# Fitting a minibinder to a Rieske domain

A site built mostly from loops, with greasy side chains scattered among histidines and charged groups, poses a chemical problem: a binder must cover the nonpolar atoms without leaving the polar ones short of partners. The target here is a Rieske domain-containing protein from Chloroflexota, and the binder has 71 residues. All structures and effects on binding are computed predictions, not laboratory measurements.

Target sequence: MSATKVWVRICALEELPVGRAVNVHINNQRLVIGRCGERAYVTQGYCTHMLYALKDAKIADCTITCNLHGAQFDLRDGSVQAWVTPITDEIRERKPLRVYETEVRDGIVYLAWNAESAEKVRVRLS

Starting binder: QLTVRAPRARALRYFRRQLGPAARLRDDGSTEVAGRVRRMPMAVRDGVVTFLFESDMPDAARELVRQLRRV

Structure prediction before any mutation:
Amino acid sequence: MSATKVWVRICALEELPVGRAVNVHINNQRLVIGRCGERAYVTQGYCTHMLYALKDAKIADCTITCNLHGAQFDLRDGSVQAWVTPITDEIRERKPLRVYETEVRDGIVYLAWNAESAEKVRVRLS
Amino acid sequence: QLTVRAPRARALRYFRRQLGPAARLRDDGSTEVAGRVRRMPMAVRDGVVTFLFESDMPDAARELVRQLRRV
Repeated sequence: MSATKVWVRICALEELPVGRAVNVHINNQRLVIGRCGERAYVTQGYCTHMLYALKDAKIADCTITCNLHGAQFDLRDGSVQAWVTPITDEIRERKPLRVYETEVRDGIVYLAWNAESAEKVRVRLS
Repeated sequence: QLTVRAPRARALRYFRRQLGPAARLRDDGSTEVAGRVRRMPMAVRDGVVTFLFESDMPDAARELVRQLRRV
């Protein structure tokens, strides 16, 4: 039994709300998915500052904003666009979000995942 | 529900690392920085802070354990 890269169907792009992140569960792991134009991006489900859940975080201009302290990340690569306020010297490490590989094919969002087969990967939006 | 527990003193060092040296921890589970109070998903009782995570966030809980060890 071996894991390999498989493409997992998530949803139609049109199913994703504009302007906010939605939970996507891949098996038992909670990630978030956000729409930006004709693309969709999947990242880790929590903010890197203090581990706050990113469900329903606002998205504007491909930037997701954590609701707790206002850290902002580029959905395309996870890079920090703005850090928390107030900024202090003790908050030196500005960690990007982990971003997962996605493709849109004929209006359907696919996620690259390591699994035995795509049919064995459970997907749920919430 | 997942929980991570730490002594109040360690939790306070963590908050000061993440929010600055003026951060305060309130007994109602809030942090306070420069007069701004923010509710956190945690409980404070008997000198222990219990951080709360939804059951589908074990990776976040594990990461908090790692971060608490460093303070």

Each mutant is made from, and compared with, the best design so far, called the template. Residues belong to the binder unless marked as the target's.

## 1. E54S, D56E and A60Q

Loop residues E54 and D56 form salt bridges with target R30, D56 also hydrogen-bonds to target H25, and A60 in helix 2 rests on target Y46. The mutant ranks far worse and has no reliable pose. Disturbing the acidic pair is a plausible cause, though crowding by Q60 could contribute.

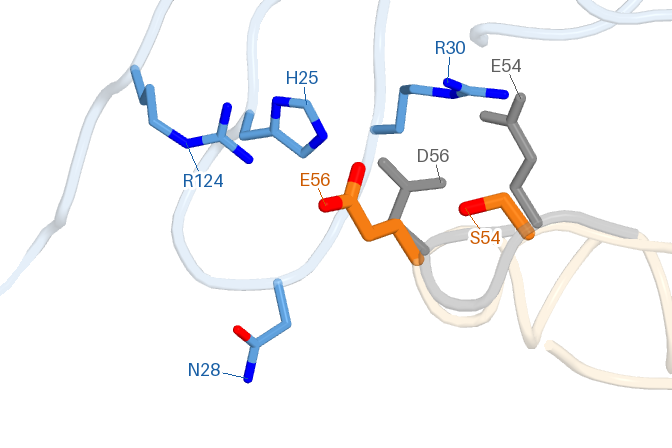
D56E and E54S overlaid on the template's pose near target H25, N28 and R30, with old side chains gray, new ones orange and target residues blue. Throughout, dashed lines are the polar contacts of just the one model drawn; the text goes by what most predictions agree on, which may be fewer bonds.

## 2. A22T, R36K and M57Q

A22 and R36 have no lasting target contact, while loop residue M57 lies against target R30 and A53. These mutations are predicted to destabilize the complex. Q57 retains only target R30, and M40 loses target M50. An amide may suit this spot less than methionine does, but its effect is not isolated.

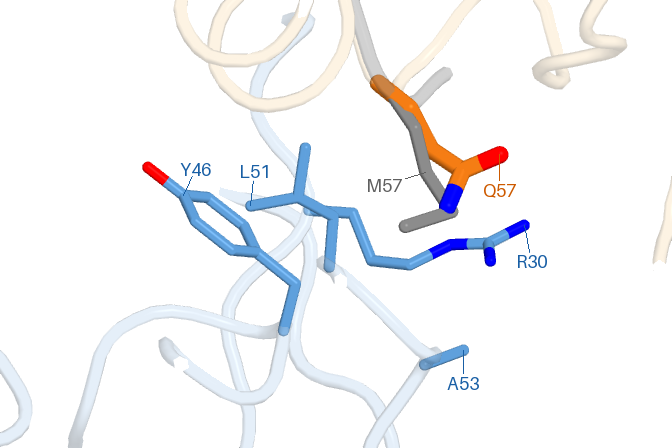
M57Q with target R30, Y46, L51 and A53.

## 3. L12E and R38Y

L12 in helix 1 makes no stable contact. R38 in strand 4 touches target L68 and H69 and hydrogen-bonds to the backbone of the former. The pair ranks better and becomes the template. Y38 packs against target H69 and I87, and L19 also reaches that isoleucine. Added nonpolar contact may outweigh the lost hydrogen bond, although E12, still without a partner, could help indirectly.

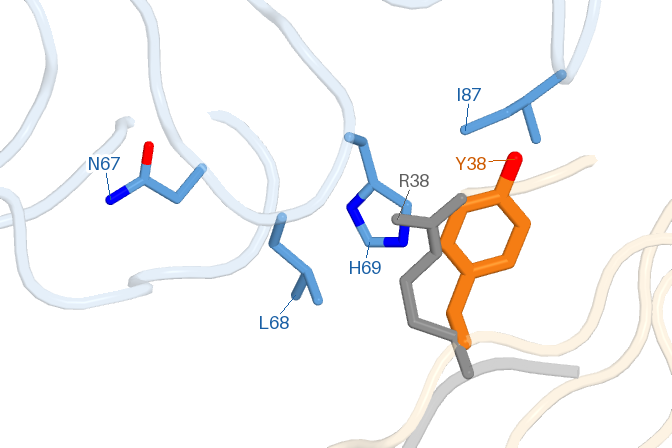
R38Y with target N67, L68, H69 and I87.

## 4. P21R, P41F and F53Y

Loop prolines P21 and P41 graze target E90 and Y52, respectively, and F53 in strand 6 brushes target L51. Strong destabilization of the complex is predicted, with no dependable pose. Such light contacts explain little; losing two prolines may alter the binder's loops.

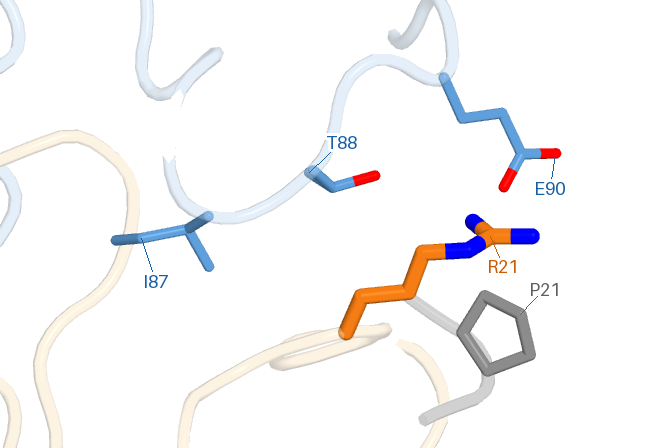
P21R overlaid on the template's pose near target I87, T88 and E90.

## 5. M40F

Loop residue M40 contacts target M50 and L68. With phenylalanine here, the design ranks worse. F40 keeps both partners and adds target Y52, and R17 gains a salt bridge to target E93, but Y14 loses target M50. The rigid ring may disturb the packing around that methionine.

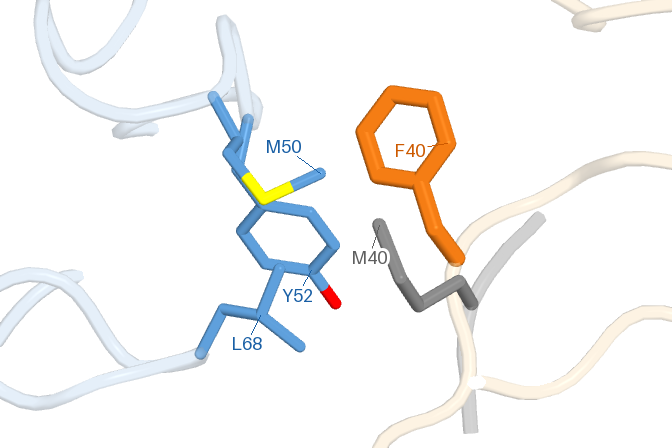
M40F with target M50, Y52 and L68.

## 6. F15L and A43E

F15 in helix 1 leans on target M50, whereas A43 in strand 5 has no regular partner. The mutant ranks far worse. L15 only skims the methionine, and E43 finds no contact. Thinner packing or the new charge could be responsible, but this mutant cannot separate them.

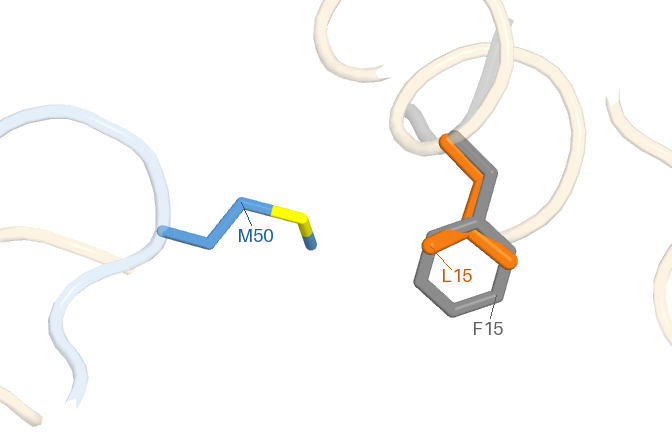
F15L with target M50.

## 7. Y14A and Q18Y

Y14 and Q18 in helix 1 both touch target M50, and Q18 hydrogen-bonds to target H49 through its backbone and side chain. The mutations are predicted to destabilize the complex greatly, leaving the pose uncertain. Alanine removes packing surface, while tyrosine may be too large beside the histidine.

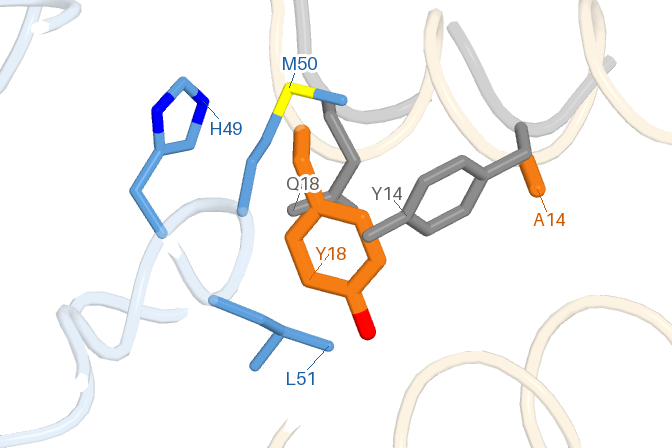
Q18Y and Y14A overlaid on the template's pose near target H49, M50 and L51.

## 8. R17Y and E63L

The backbone of R17 in helix 1 hydrogen-bonds to target R92, and E63 in helix 2 lies along target L51. This pair ranks far worse, without a trustworthy pose. Both mutations replace a charge with a more hydrophobic group, perhaps unsuitable if these positions remain partly exposed to water.

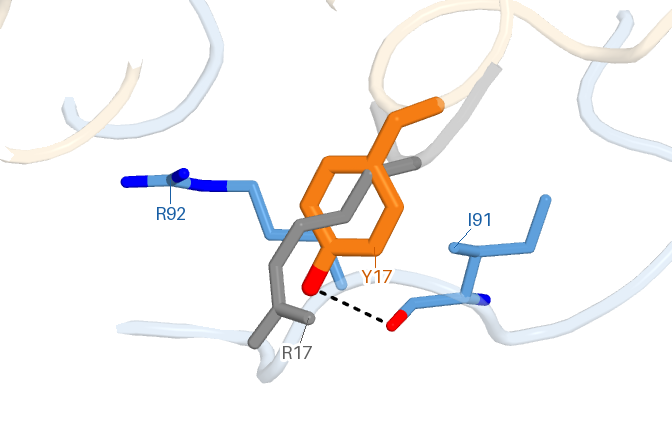
R17Y with target I91 and R92.

## 9. P58R

P58 in helix 2 has no persistent contact with the target. Arginine here is predicted to stabilize the complex and is carried forward. R58 has no lasting partner either, so contacts do not explain the gain; helix shape or overall charge may matter.

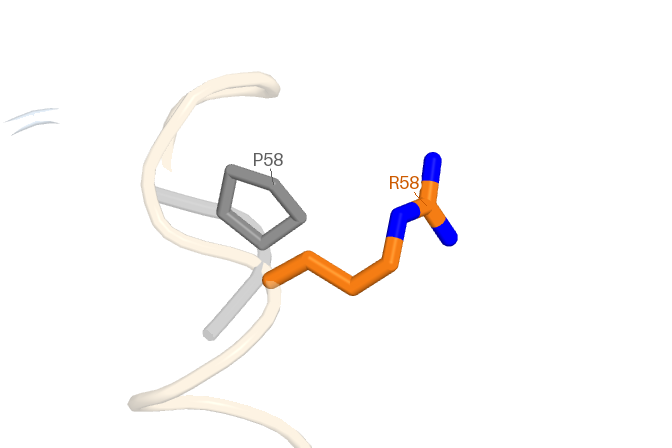
P58R, with no target residue near enough to draw.

## 10. T31Y, M40F and A43E

T31 in strand 3 and A43 lack stable contacts, while M40 touches target M50 and L68. The ranking is essentially unchanged, and the template stays. Y31 stacks against and hydrogen-bonds to target H69, and F40 and P41 reach target Y52. However, Y14 again loses target M50, and Y38 loses target L68. Y31 may offset the cost of F40, and E43 is evidently tolerable in this company.

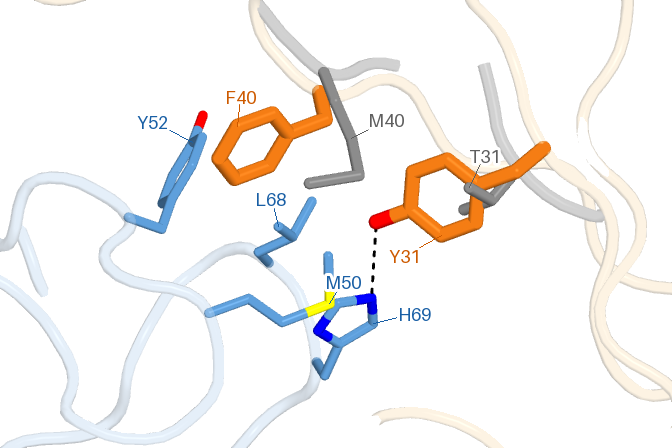
M40F and T31Y with target M50, Y52, L68 and H69.

## 11. Y38L and M57L

In this template, Y38 covers target L68 and H69, and M57 meets target R30 and A53. The double mutant ranks far worse. L57 keeps its partners and adds target G45, but L38 holds only target H69, and L19 loses target M50. The missing ring is a reasonable suspect, though branching at position 57 may also hurt.

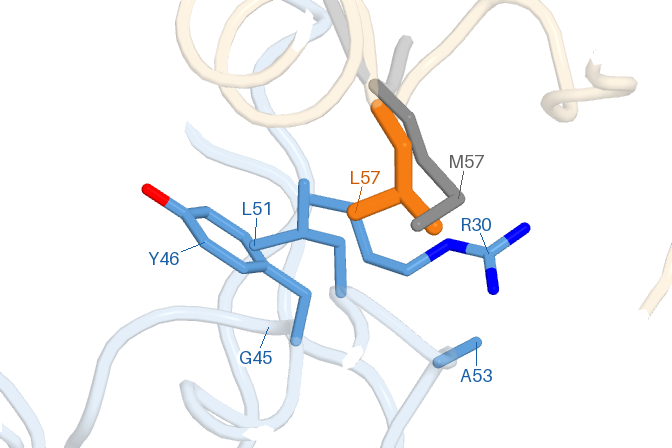
M57L with target R30, G45, Y46, L51 and A53.

## 12. F15L, T31Y and L64Q

F15 touches target M50, T31 has no regular partner, and L64 in helix 2 contacts target L51. Together the mutations rank better, giving a new template. L15 only grazes its methionine, while Y31 again packs and hydrogen-bonds with target H69. Q64 keeps target L51, now joined by F53 and Q67, and P41 gains target Y52. These additions may explain the gain, though no mutation earns sole credit. F15L clearly need not be ruinous, despite mutant 6.

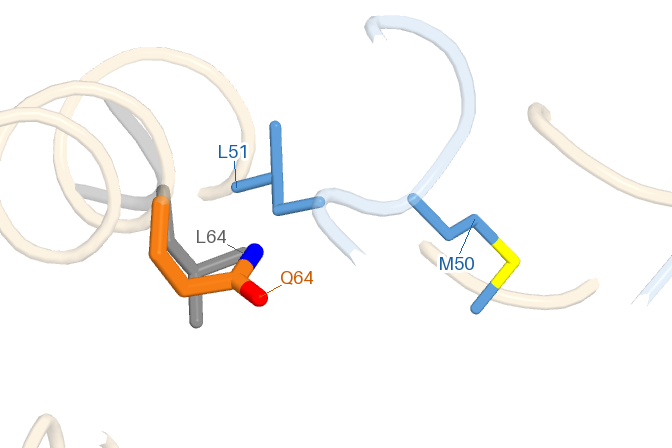
L64Q with target M50 and L51.

## 13. E63V

E63 lies against target L51. Valine is predicted to destabilize the complex severely, and no credible pose emerges. Since the mutant carrying leucine here also fared badly, a long polar side chain may suit this position better than a branched hydrophobic one.

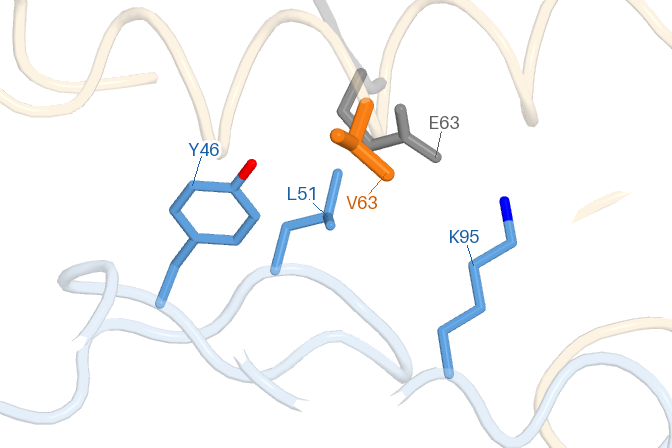
E63V overlaid on the template's pose near target Y46, L51 and K95.

## 14. L19F

L19 in helix 1 nestles among target H49, M50, H69 and I87. The mutant ranks far worse, and its placement is unresolved. A space that fits leucine probably cannot take a wider, rigid ring.

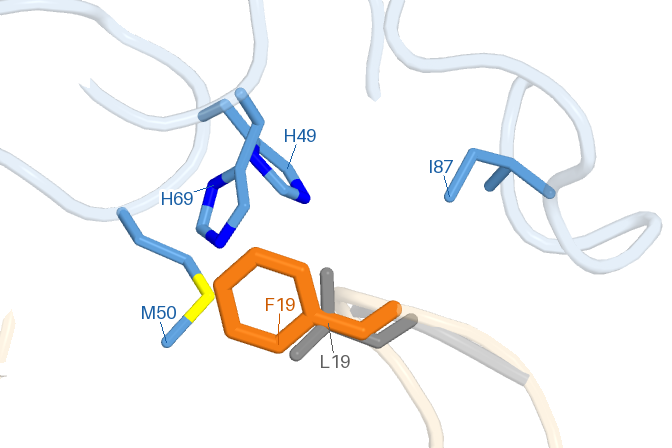
L19F overlaid on the template's pose near target H49, M50, H69 and I87.

## 15. Y14W, D59V and Q67Y

Y14 touches target M50. In helix 2, D59 meets target Y46, and Q67 contacts target L51 while hydrogen-bonding to the backbone of target T48. The prediction is a large destabilization, with no reliable pose. Added bulk, the lost amide or the lost charge could each contribute.

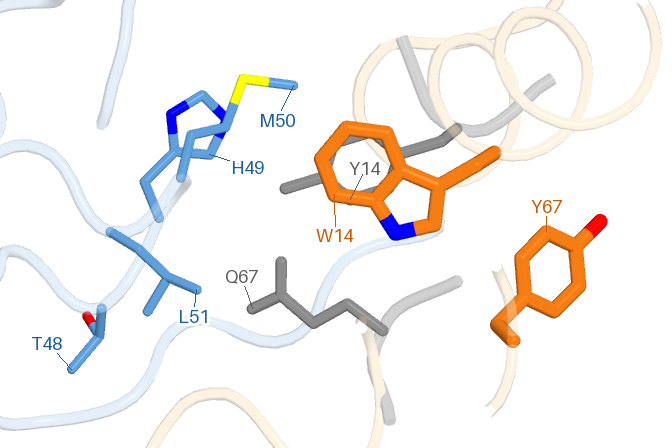
Y14W and Q67Y with target T48, H49, M50 and L51.

## 16. Y38H

Y38 now packs against target H69 alone. Histidine in its place ranks far worse and yields no convincing pose. Aromaticity alone seems insufficient: the comparisons with arginine, leucine and histidine are consistent with a preference for tyrosine's larger ring.

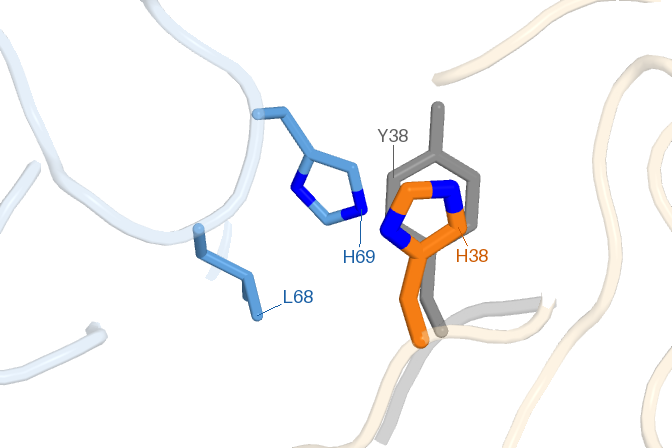
Y38H with target L68 and H69.

## 17. R16S and D56M

R16 in helix 1 has no lasting partner. D56 hydrogen-bonds to target H25 and holds target R30 by both a salt bridge and a backbone hydrogen bond. The pair is predicted to destabilize the complex sharply, leaving the pose in doubt. Methionine cannot replace the carboxylate's interactions, the likelier explanation, although R16S is not tested separately.

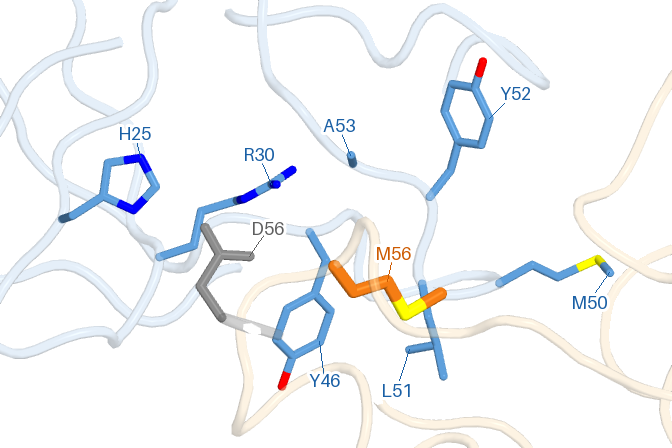
D56M overlaid on the template's pose near target H25, R30, Y46, M50, L51, Y52 and A53.

## 18. Q18N

Q18 packs against target H49 and M50, hydrogen-bonding to the histidine through backbone and side chain. The mutant ranks about level, so the template is kept. N18 preserves its backbone hydrogen bond and the methionine contact, but loses the side-chain bond and histidine packing, while F53 leaves target L51. The side-chain bond therefore appears dispensable.

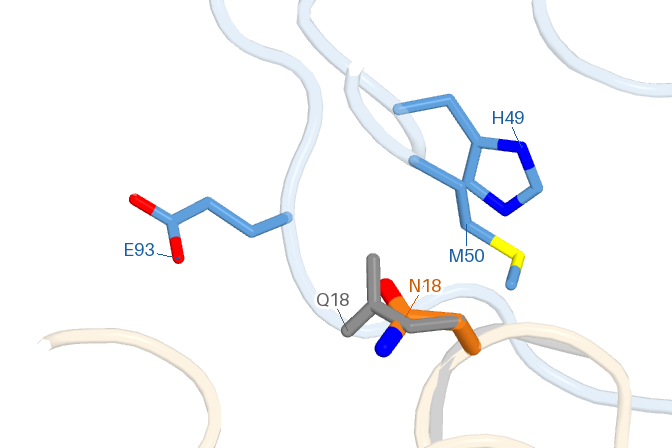
Q18N with target H49, M50 and E93.

## 19. Q18L, Y31V and M40P

Q18 engages target H49 and M50, Y31 hydrogen-bonds to target H69, and M40 touches target M50. The mutant ranks far worse, with no dependable pose. Valine cannot supply tyrosine's hydrogen bond, proline constrains the loop, and leucine removes an amide, so several causes are possible.

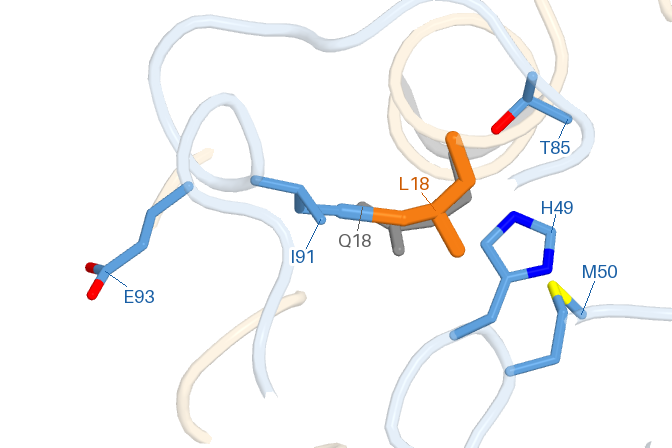
Q18L with target H49, M50, T85, I91 and E93.

## The resulting design

The best design is mutant 12, which carries L12E, F15L, T31Y, R38Y, P58R and L64Q. It ranks far better than the starting binder, and its interface is predicted with confidence.

Final binder: QLTVRAPRARAERYLRRQLGPAARLRDDGSYEVAGRVYRMPMAVRDGVVTFLFESDMRDAAREQVRQLRRV

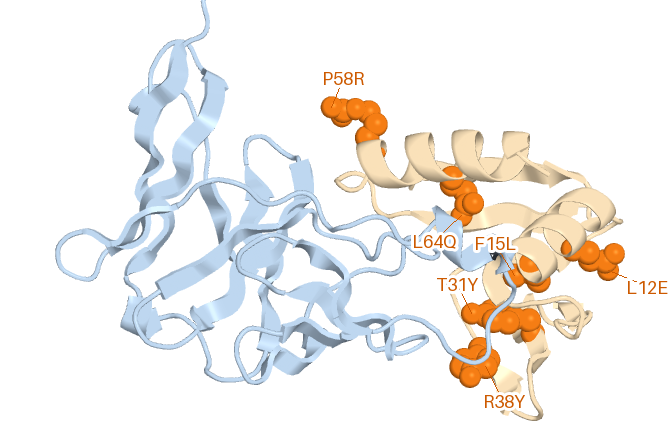
The final complex, with the target pale blue, the binder pale orange and side chains that differ from the start as orange spheres.

## What this target wants

The predictions favor closely fitted packing around target H49, M50 and H69. This means leucine at binder position 19, methionine at 40, tyrosine at 38 and an amide at 18, whose backbone bonds to target H49. Y14 helps cover target M50 and Y31 gives target H69 a hydrogen bond, though neither is tested alone.

Around target L51, the favored design uses the long polar side chains E63, Q64 and Q67, supported by F53. The acidic E54 and D56 pair with target R30, with M57 packed alongside, although these preferences rest on combined mutations. Arginine is favored over proline at 58 despite making no steady contact.

The predictions argue against phenylalanine at 19, phenylalanine alone at 40, histidine at 38, branched hydrophobic residues at 63 and, less certainly, changes to the acidic pair. Extra bulk and additional contacts do not by themselves improve predicted binding at this site.